# Fitting a nanobody to a Paenibacillus acyl carrier protein

How can a binder cover aromatic side chains on helices while satisfying the polar, acidic loops beside them? This site on a Paenibacillus acyl carrier protein poses that problem. All structures and outcomes here are computed rather than measured, reflecting how a model judges each mutant's interface.

Target: MLNETNAFERLKKVLAESLDIEPNDIQLNQKLFVDYTVESTETLEITFRLEQEFDLTMEDDEFWNIANLIANNGMYNGKFTEEAVQLIQSNFDISEDVIQSLDSPFSIYHHITINDLLKYTLKKTNNS

Starting nanobody: EVQLVESGGGLVQAGGSLRLSCVASGILLDDSPVAWYRQPPGNERDWVATIFGRMLFYADSVKGRFTVSRDNAKNTLYLQMNSLEPEDTATYYCWDNKHSIWGQGTLVTVSS

Co-folded model of the target and the binder:
Amino acid sequence: MLNETNAFERLKKVLAESLDIEPNDIQLNQKLFVDYTVESTETLEITFRLEQEFDLTMEDDEFWNIANLIANNGMYNGKFTEEAVQLIQSNFDISEDVIQSLDSPFSIYHHITINDLLKYTLKKTNNS
Amino acid sequence: EVQLVESGGGLVQAGGSLRLSCVASGILLDDSPVAWYRQPPGNERDWVATIFGRMLFYADSVKGRFTVSRDNAKNTLYLQMNSLEPEDTATYYCWDNKHSIWGQGTLVTVSS
């Protein structure tokens, strides 16, 4: 079983190499897309290195594509549906108050943290 | 007056390509999410692609064939559509989420 401390050190290596940054600057509460300005090409590199480091498979870019699943039907009258909130919160640690303040499902990516990626990684490696 | 105006639709044979444009007026497109949707005849509007900052998102049905881009200097959203299939036949709309504005649509017909 992969413990959280060891997984975080290995995740730092993945992110440092993918983003060309110092691993010791990486903290769990940092927002991946806001604090590091990650682009679509960088998500591909993070995914590749994450899969190699942890021997896991990220099927269909699942971590990066949560908003895609609710793009048609996740909002009604300017509010996220209960089902959309549940989907977002099952994948990311974002409060409902924050979710309901967003103007688009795709705005959730401004709130994704390194801890969210760590939790995904632990879930995938422990359930493989 | 605030408007989004799509253009570039038309009749194309399967396997062909089209480039759609969506020009905004009365507002500035910015770093908020901007998207393309399509409505096939007799069906509901379906999400196609979104650009948000430097992130690009695509529906599975178009991934690898369509490319979304934005030119902020021209206040224009683009959709490059390659390898078109008859199932891509629809009226295509751009959507500016920040201002909750739809365009009037441009018809794409893909013949077999």

Numbering is sequential along each chain, not by antibody convention. Residues are the nanobody's unless marked as the target's. Each mutant is compared with the parent sequence, the best design so far, and its edits persist only where stated.

## Proline 33 to serine, arginine 54 to glutamine

Q: Pro33 touches target Ser104 and Phe106; Arg54 forms a salt bridge with target Glu39. Do these edits favour or disfavour complex formation?

A: They strongly disfavour it, the model predicts, and no reliable pose emerges. Leaving CDR2 without an arginine may contribute.

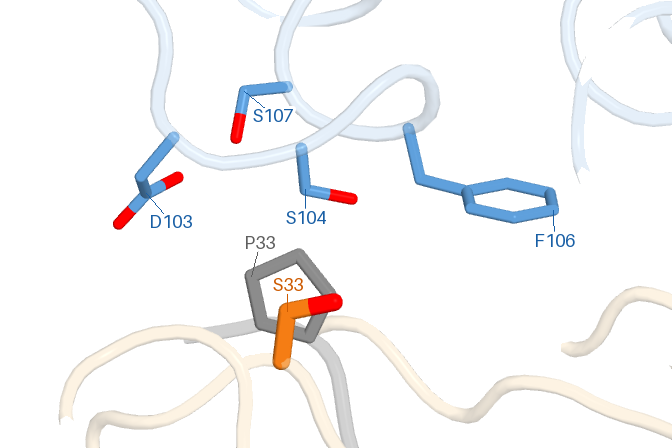
Proline 33 to serine on the parent's pose near target Ser104 and Phe106, with the old side chain gray, the new orange and the target blue. Throughout, dashed lines are the polar contacts of just the one model drawn; the text follows the consensus of the predictions, so the two can differ.

## Glycine 53 to arginine, arginine 54 to glycine

Q: Gly53 lacks steady contacts; Arg54 touches target Thr37 and Glu39. Is weaker binding predicted?

A: No, far better binding is predicted, and both edits are kept. The pose shifts, and Arg53 lies against target Phe33 and Glu39 while hydrogen-bonding to the target backbone at Phe33, Val38 and Ser40. The relocated arginine plausibly reaches backbone oxygens, with glycine easing the turn.

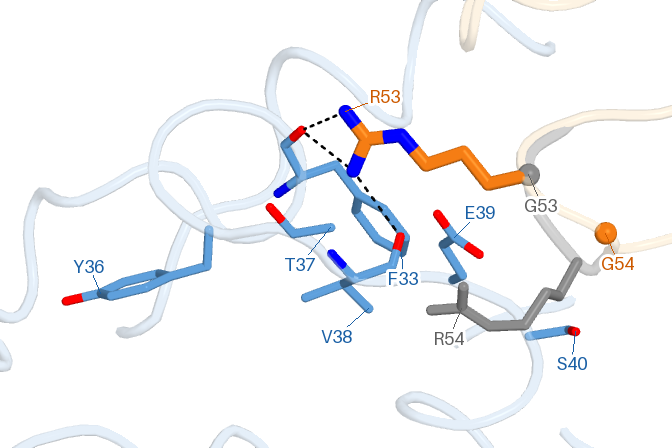
Glycine 53 to arginine and arginine 54 to glycine near target Phe33, Val38 and Glu39, with the old binder on the new pose.

## Threonine 50 to aspartate, glycine 54 to aspartate, phenylalanine 57 to tyrosine, serine 100 to glutamine

Q: Thr50 and Phe57 touch target Phe106, Gly54 grazes target Ser40, and Ser100 hydrogen-bonds to target Asp103. Is this mutant a weaker or stronger partner?

A: Much weaker in the prediction, with no dependable placement. Added carboxylates probably suit neither the aromatic patch nor the acidic loop.

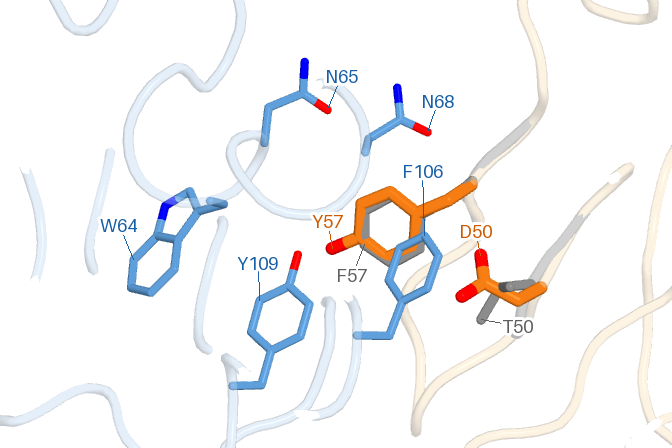
Phenylalanine 57 to tyrosine and threonine 50 to aspartate on the parent's pose, near target Phe106 and Tyr109.

## Leucine 28 to serine, aspartate 30 to lysine, asparagine 97 to glutamate, histidine 99 to tyrosine

Q: Only Asn97 has steady contacts, hydrogen-bonding to target Ser104 and Ser107. Do these edits weaken the interaction?

A: No, the modelled interaction is essentially unaffected. Glu97 keeps both partners and the others remain unengaged, which may explain the tie.

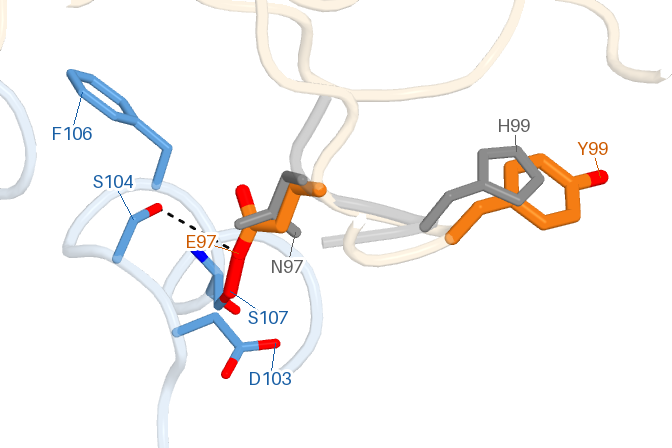
Asparagine 97 to glutamate and histidine 99 to tyrosine, with target Ser104 and Ser107.

## Proline 33 to phenylalanine, asparagine 97 to glutamine

Q: Pro33 touches target Phe106; Asn97 bonds to both target serines. Briefly: these edits and binding?

A: They greatly impair predicted binding. The nanobody's Phe33 additionally reaches target Tyr109 and His110, but Phe52 loses target Tyr109 and Gln97 loses target Ser104. The large ring may displace Phe52.

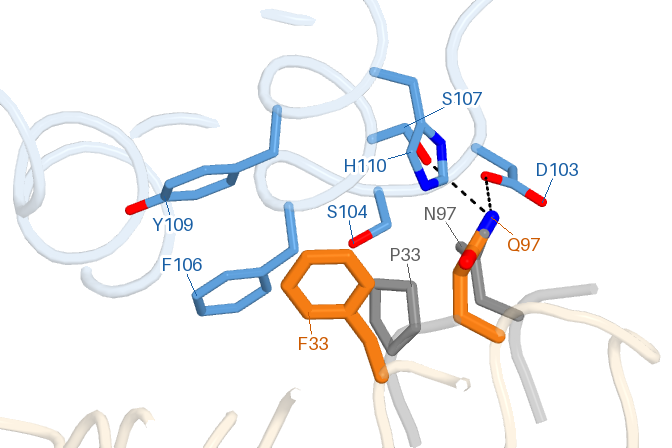
Asparagine 97 to glutamine and proline 33 to phenylalanine, with target Ser107 and Tyr109.

## Arginine 53 to glycine, tyrosine 58 to proline, asparagine 97 to isoleucine

Q: Arg53 hydrogen-bonds to the target backbone, Tyr58's backbone to target Asn72, and Asn97 to the target serines. Is complex formation favoured or disfavoured?

A: Heavily disfavoured in the model, which cannot settle on a pose. All three edits remove hydrogen-bond donors, a likely cost.

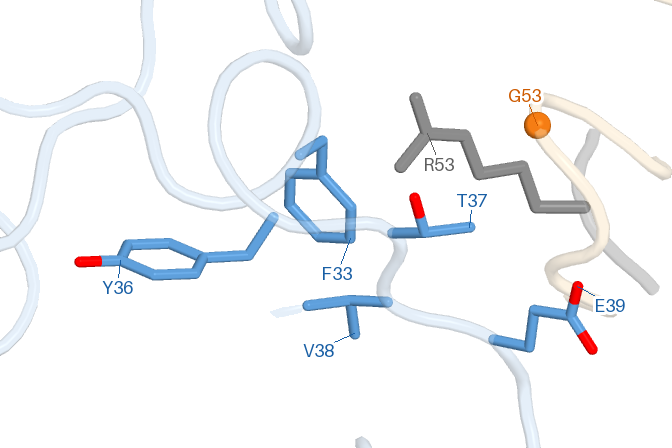
Arginine 53 to glycine, with target Val38 and Glu39.

## Proline 33 to glutamate, threonine 50 to isoleucine, arginine 53 to lysine, tryptophan 95 to leucine

Q: Pro33 and Thr50 meet target Phe106, Arg53 the target backbone, and Trp95 target Asp103 and Ser104. Would this mutant be expected to bind less well?

A: Yes, far weaker binding is predicted, with no trustworthy pose. Disturbing several contact patches together may be too much.

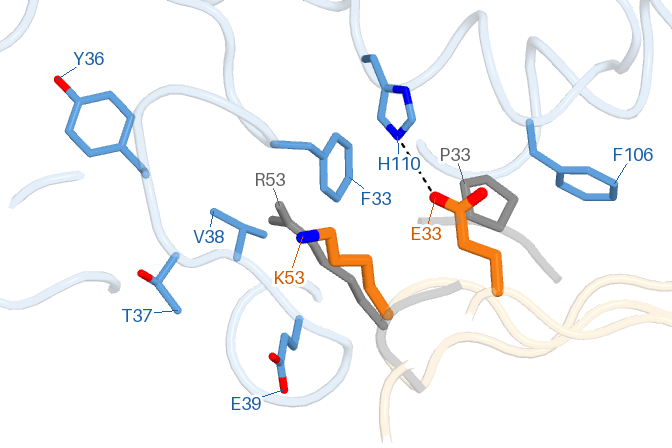
Arginine 53 to lysine and proline 33 to glutamate, with target Glu39 and Phe106.

## Leucine 28 to serine, proline 33 to isoleucine, histidine 99 to tyrosine

Q: Only Pro33 has a steady contact, with target Phe106. Is this mutant a weaker or stronger partner?

A: Stronger, the prediction suggests, and all three edits carry forward. Ile33 touches target Phe106 and His110, Ser28 and Tyr99 stay unengaged, and Asn97 trades target Ser104 for target Asp103. Isoleucine may add nonpolar contact without displacing Phe52, though it is never tested alone.

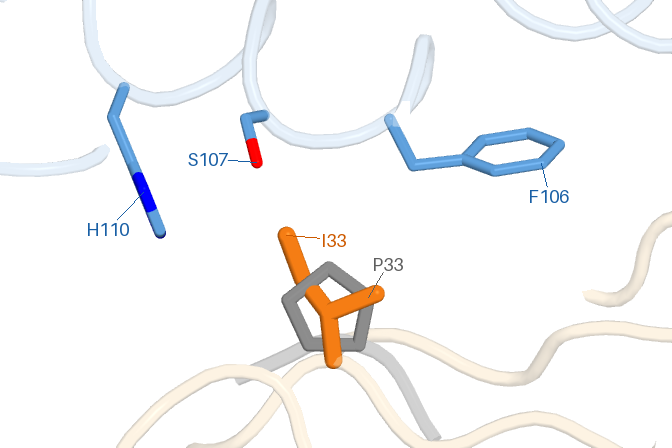
Proline 33 to isoleucine, with target Phe106 and His110.

## Phenylalanine 52 to proline, arginine 53 to phenylalanine, glycine 54 to glutamine, phenylalanine 57 to asparagine

Q: Both phenylalanines touch target Tyr109, Arg53 holds the target backbone, now including target Tyr36, and Gly54 brushes target Ser40. Do these edits weaken the interaction?

A: Yes, the computed interaction weakens sharply, leaving no credible pose. Aromatic packing and arginine's hydrogen bonds probably disappear together.

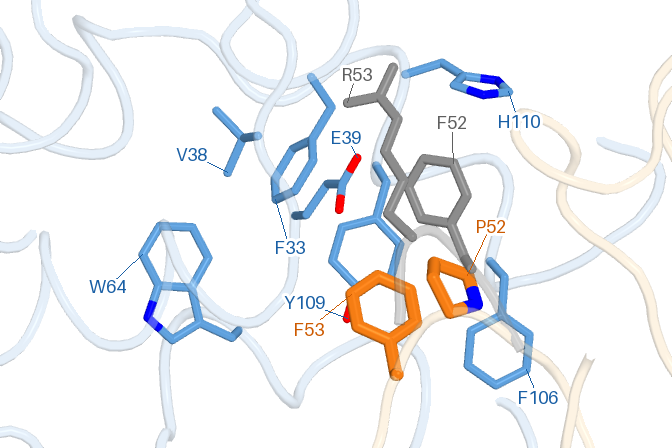
Arginine 53 to phenylalanine and phenylalanine 52 to proline on the parent's pose, near target Phe33 and Tyr109.

## Threonine 50 to alanine, arginine 53 to lysine, alanine 59 to glutamine, asparagine 97 to aspartate

Q: Thr50 meets target Phe106, Arg53 the target backbone, and Asn97 target Asp103 and Ser107; Ala59 grazes target Asn72. Briefly: the effect on binding?

A: Predicted binding falls steeply. Ala50 and Gln59 keep similar contacts, but Asp97 loses its hydrogen bonds, and Lys53 loses those to target Phe33, Tyr36 and Val38. Positive charge alone seemingly cannot replace arginine's broad array of donors.

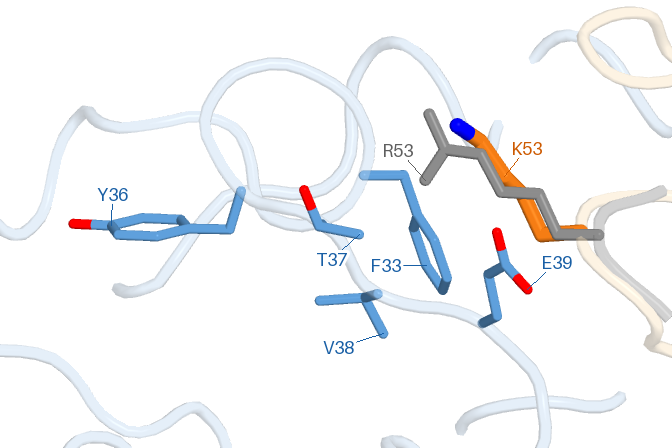
Arginine 53 to lysine, with target Phe33, Tyr36 and Val38.

## Phenylalanine 52 to tyrosine, arginine 53 to histidine, phenylalanine 57 to leucine, serine 100 to proline

Q: The phenylalanines contact target Tyr109, Arg53 the target backbone, and Ser100 target Asp103. Is complex formation favoured or disfavoured?

A: Strongly disfavoured, by prediction, and the placement is uncertain. Among other possible costs, histidine may lack arginine's reach.

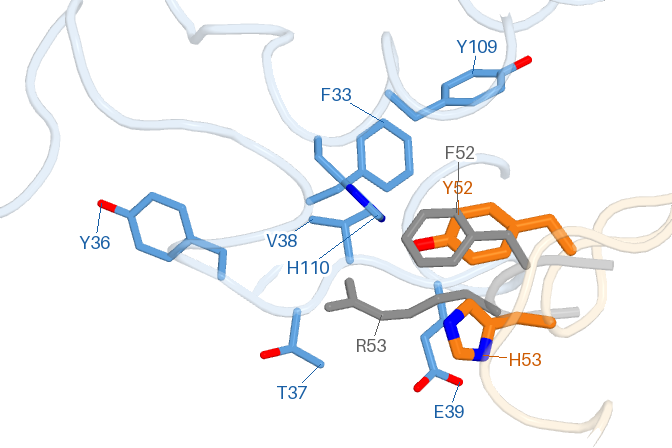
Arginine 53 to histidine and phenylalanine 52 to tyrosine, with target Val38 and Tyr109.

## Aspartate 30 to lysine, serine 32 to aspartate, valine 34 to alanine, asparagine 97 to glutamate

Q: Only Asn97 engages steadily, bonding to target Asp103 and Ser107. Would this mutant be expected to bind less well than the parent sequence?

A: No, better binding is predicted, and all four edits stay. Glu97 hydrogen-bonds to target Ser107 and His110, the other three stay unengaged, and Asp31 nears like-charged target Glu39. The histidine bond may help, but Glu97 also appears in the earlier tie, so contacts leave the gain partly unexplained.

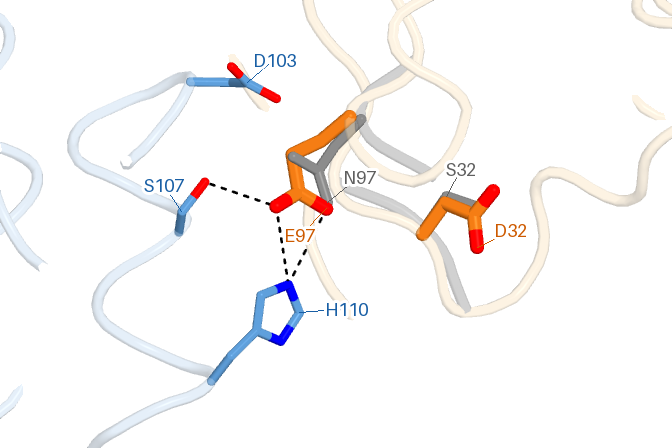
Asparagine 97 to glutamate and serine 32 to aspartate, with target Ser107 and His110.

## Phenylalanine 52 to valine, arginine 53 to asparagine, glycine 54 to leucine, methionine 55 to asparagine

Q: Phe52 and Met55 cover target Phe33 and Tyr109; Arg53 and Gly54 adjoin target Ser40. Is this mutant a weaker or stronger partner?

A: Far weaker as modelled, without a convincing pose. The loop probably loses both nonpolar cover and backbone bonds.

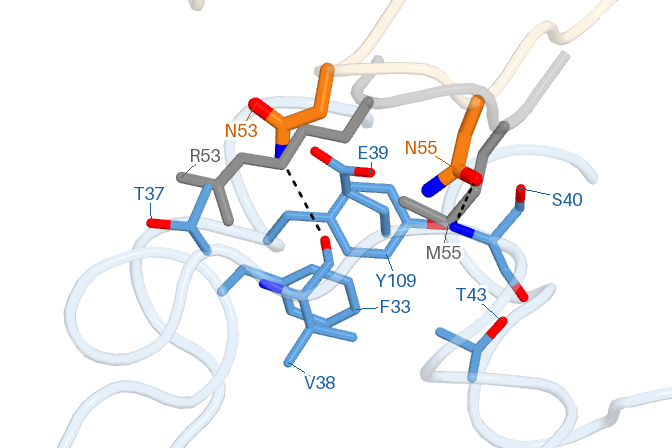
Arginine 53 and methionine 55 to asparagine, with target Phe33 and Ser40.

## Threonine 50 to arginine, phenylalanine 52 to leucine, phenylalanine 57 to isoleucine

Q: Together these residues touch target Phe33, Asn68, Phe106 and Tyr109. Do the edits weaken the interaction?

A: Yes, severely in the prediction, with no clear pose despite Arg53 remaining. Branched chains may replace flat rings poorly, and Arg50 may crowd target Phe106.

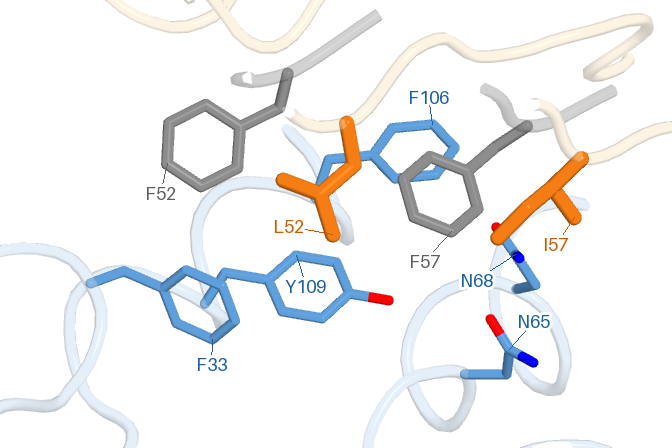
Phenylalanine 57 to isoleucine and phenylalanine 52 to leucine, with target Phe106 and Tyr109.

## Isoleucine 33 to histidine, arginine 53 to lysine, glycine 54 to leucine, tryptophan 95 to alanine

Q: Ile33 touches target Phe106 and His110, Arg53 and Gly54 adjoin target Ser40, and Trp95 covers target Asp103 and Ser104. Briefly: these edits and binding?

A: They greatly impair expected binding, and the pose is unresolved. Losing arginine's donors and tryptophan's surface could both matter.

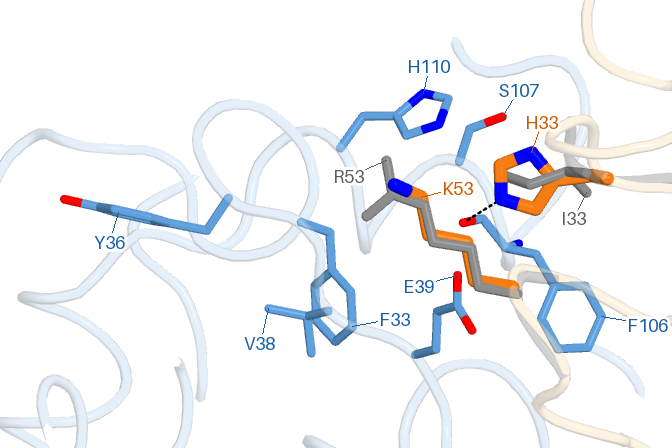
Arginine 53 to lysine and isoleucine 33 to histidine, with target Glu39 and His110.

## Phenylalanine 52 to valine, tryptophan 95 to aspartate

Q: Phe52 bridges target Phe33 and Tyr109; Trp95 rests against target Asp103 and Ser104. Is complex formation favoured or disfavoured?

A: Strongly disfavoured in the model. Val52 retains only target Tyr109, and Asp95 has no steady contact. Lost surface, and perhaps repulsion from target Asp103, could explain it.

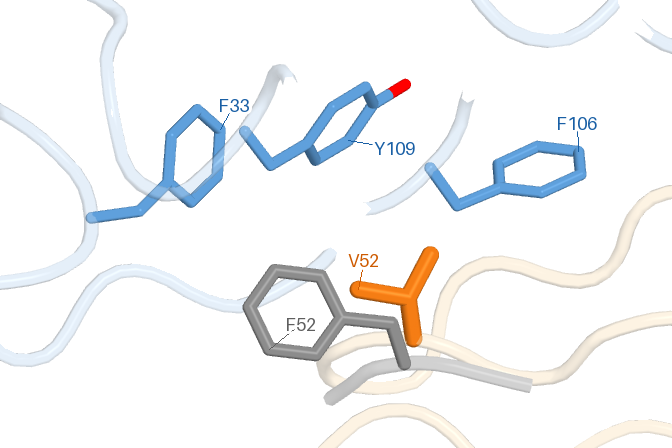
Phenylalanine 52 to valine, with target Phe33 and Tyr109.

## What this target wants

The best design is the mutant that introduces Lys30, Asp32, Ala34 and Glu97 on top of Ser28, Ile33, Arg53, Gly54 and Tyr99. It is predicted to bind far better than the start, with a confidently modelled interface.

Final nanobody: EVQLVESGGGLVQAGGSLRLSCVASGISLKDDIAAWYRQPPGNERDWVATIFRGMLFYADSVKGRFTVSRDNAKNTLYLQMNSLEPEDTATYYCWDEKYSIWGQGTLVTVSS

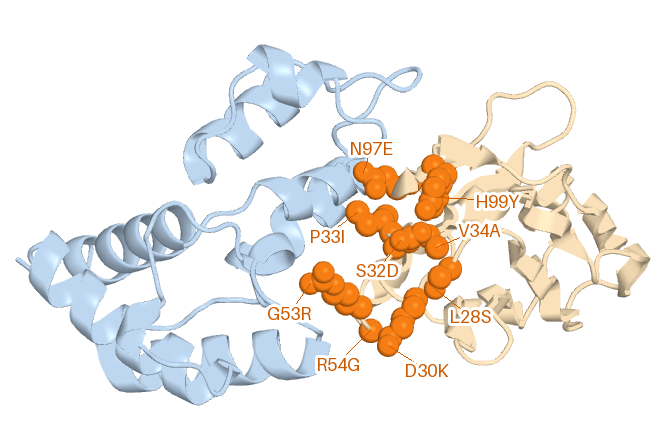
The final complex, target pale blue and binder pale orange, with side chains that differ from the start as orange spheres.

The predictions favour arginine at 53, beside glycine at 54, bonding to the target backbone at Phe33, Tyr36 and Val38. They favour nonpolar cover for target Phe33, Phe106 and Tyr109, supplied by the rings of Trp47, Phe52 and Phe57 along with Met55, medium-sized Ile33 and compact Thr50. In CDR3, they favour Trp95's broad surface and hydrogen-bonding side chains at 97 and 100, facing target Ser107, His110 and Asp103.

They argue against replacing Arg53, even with lysine, shrinking the rings at 52, 57 or 95, putting charge at 50, or placing an aromatic ring at 33. Because every mutant combines edits, each single-position preference remains an inference.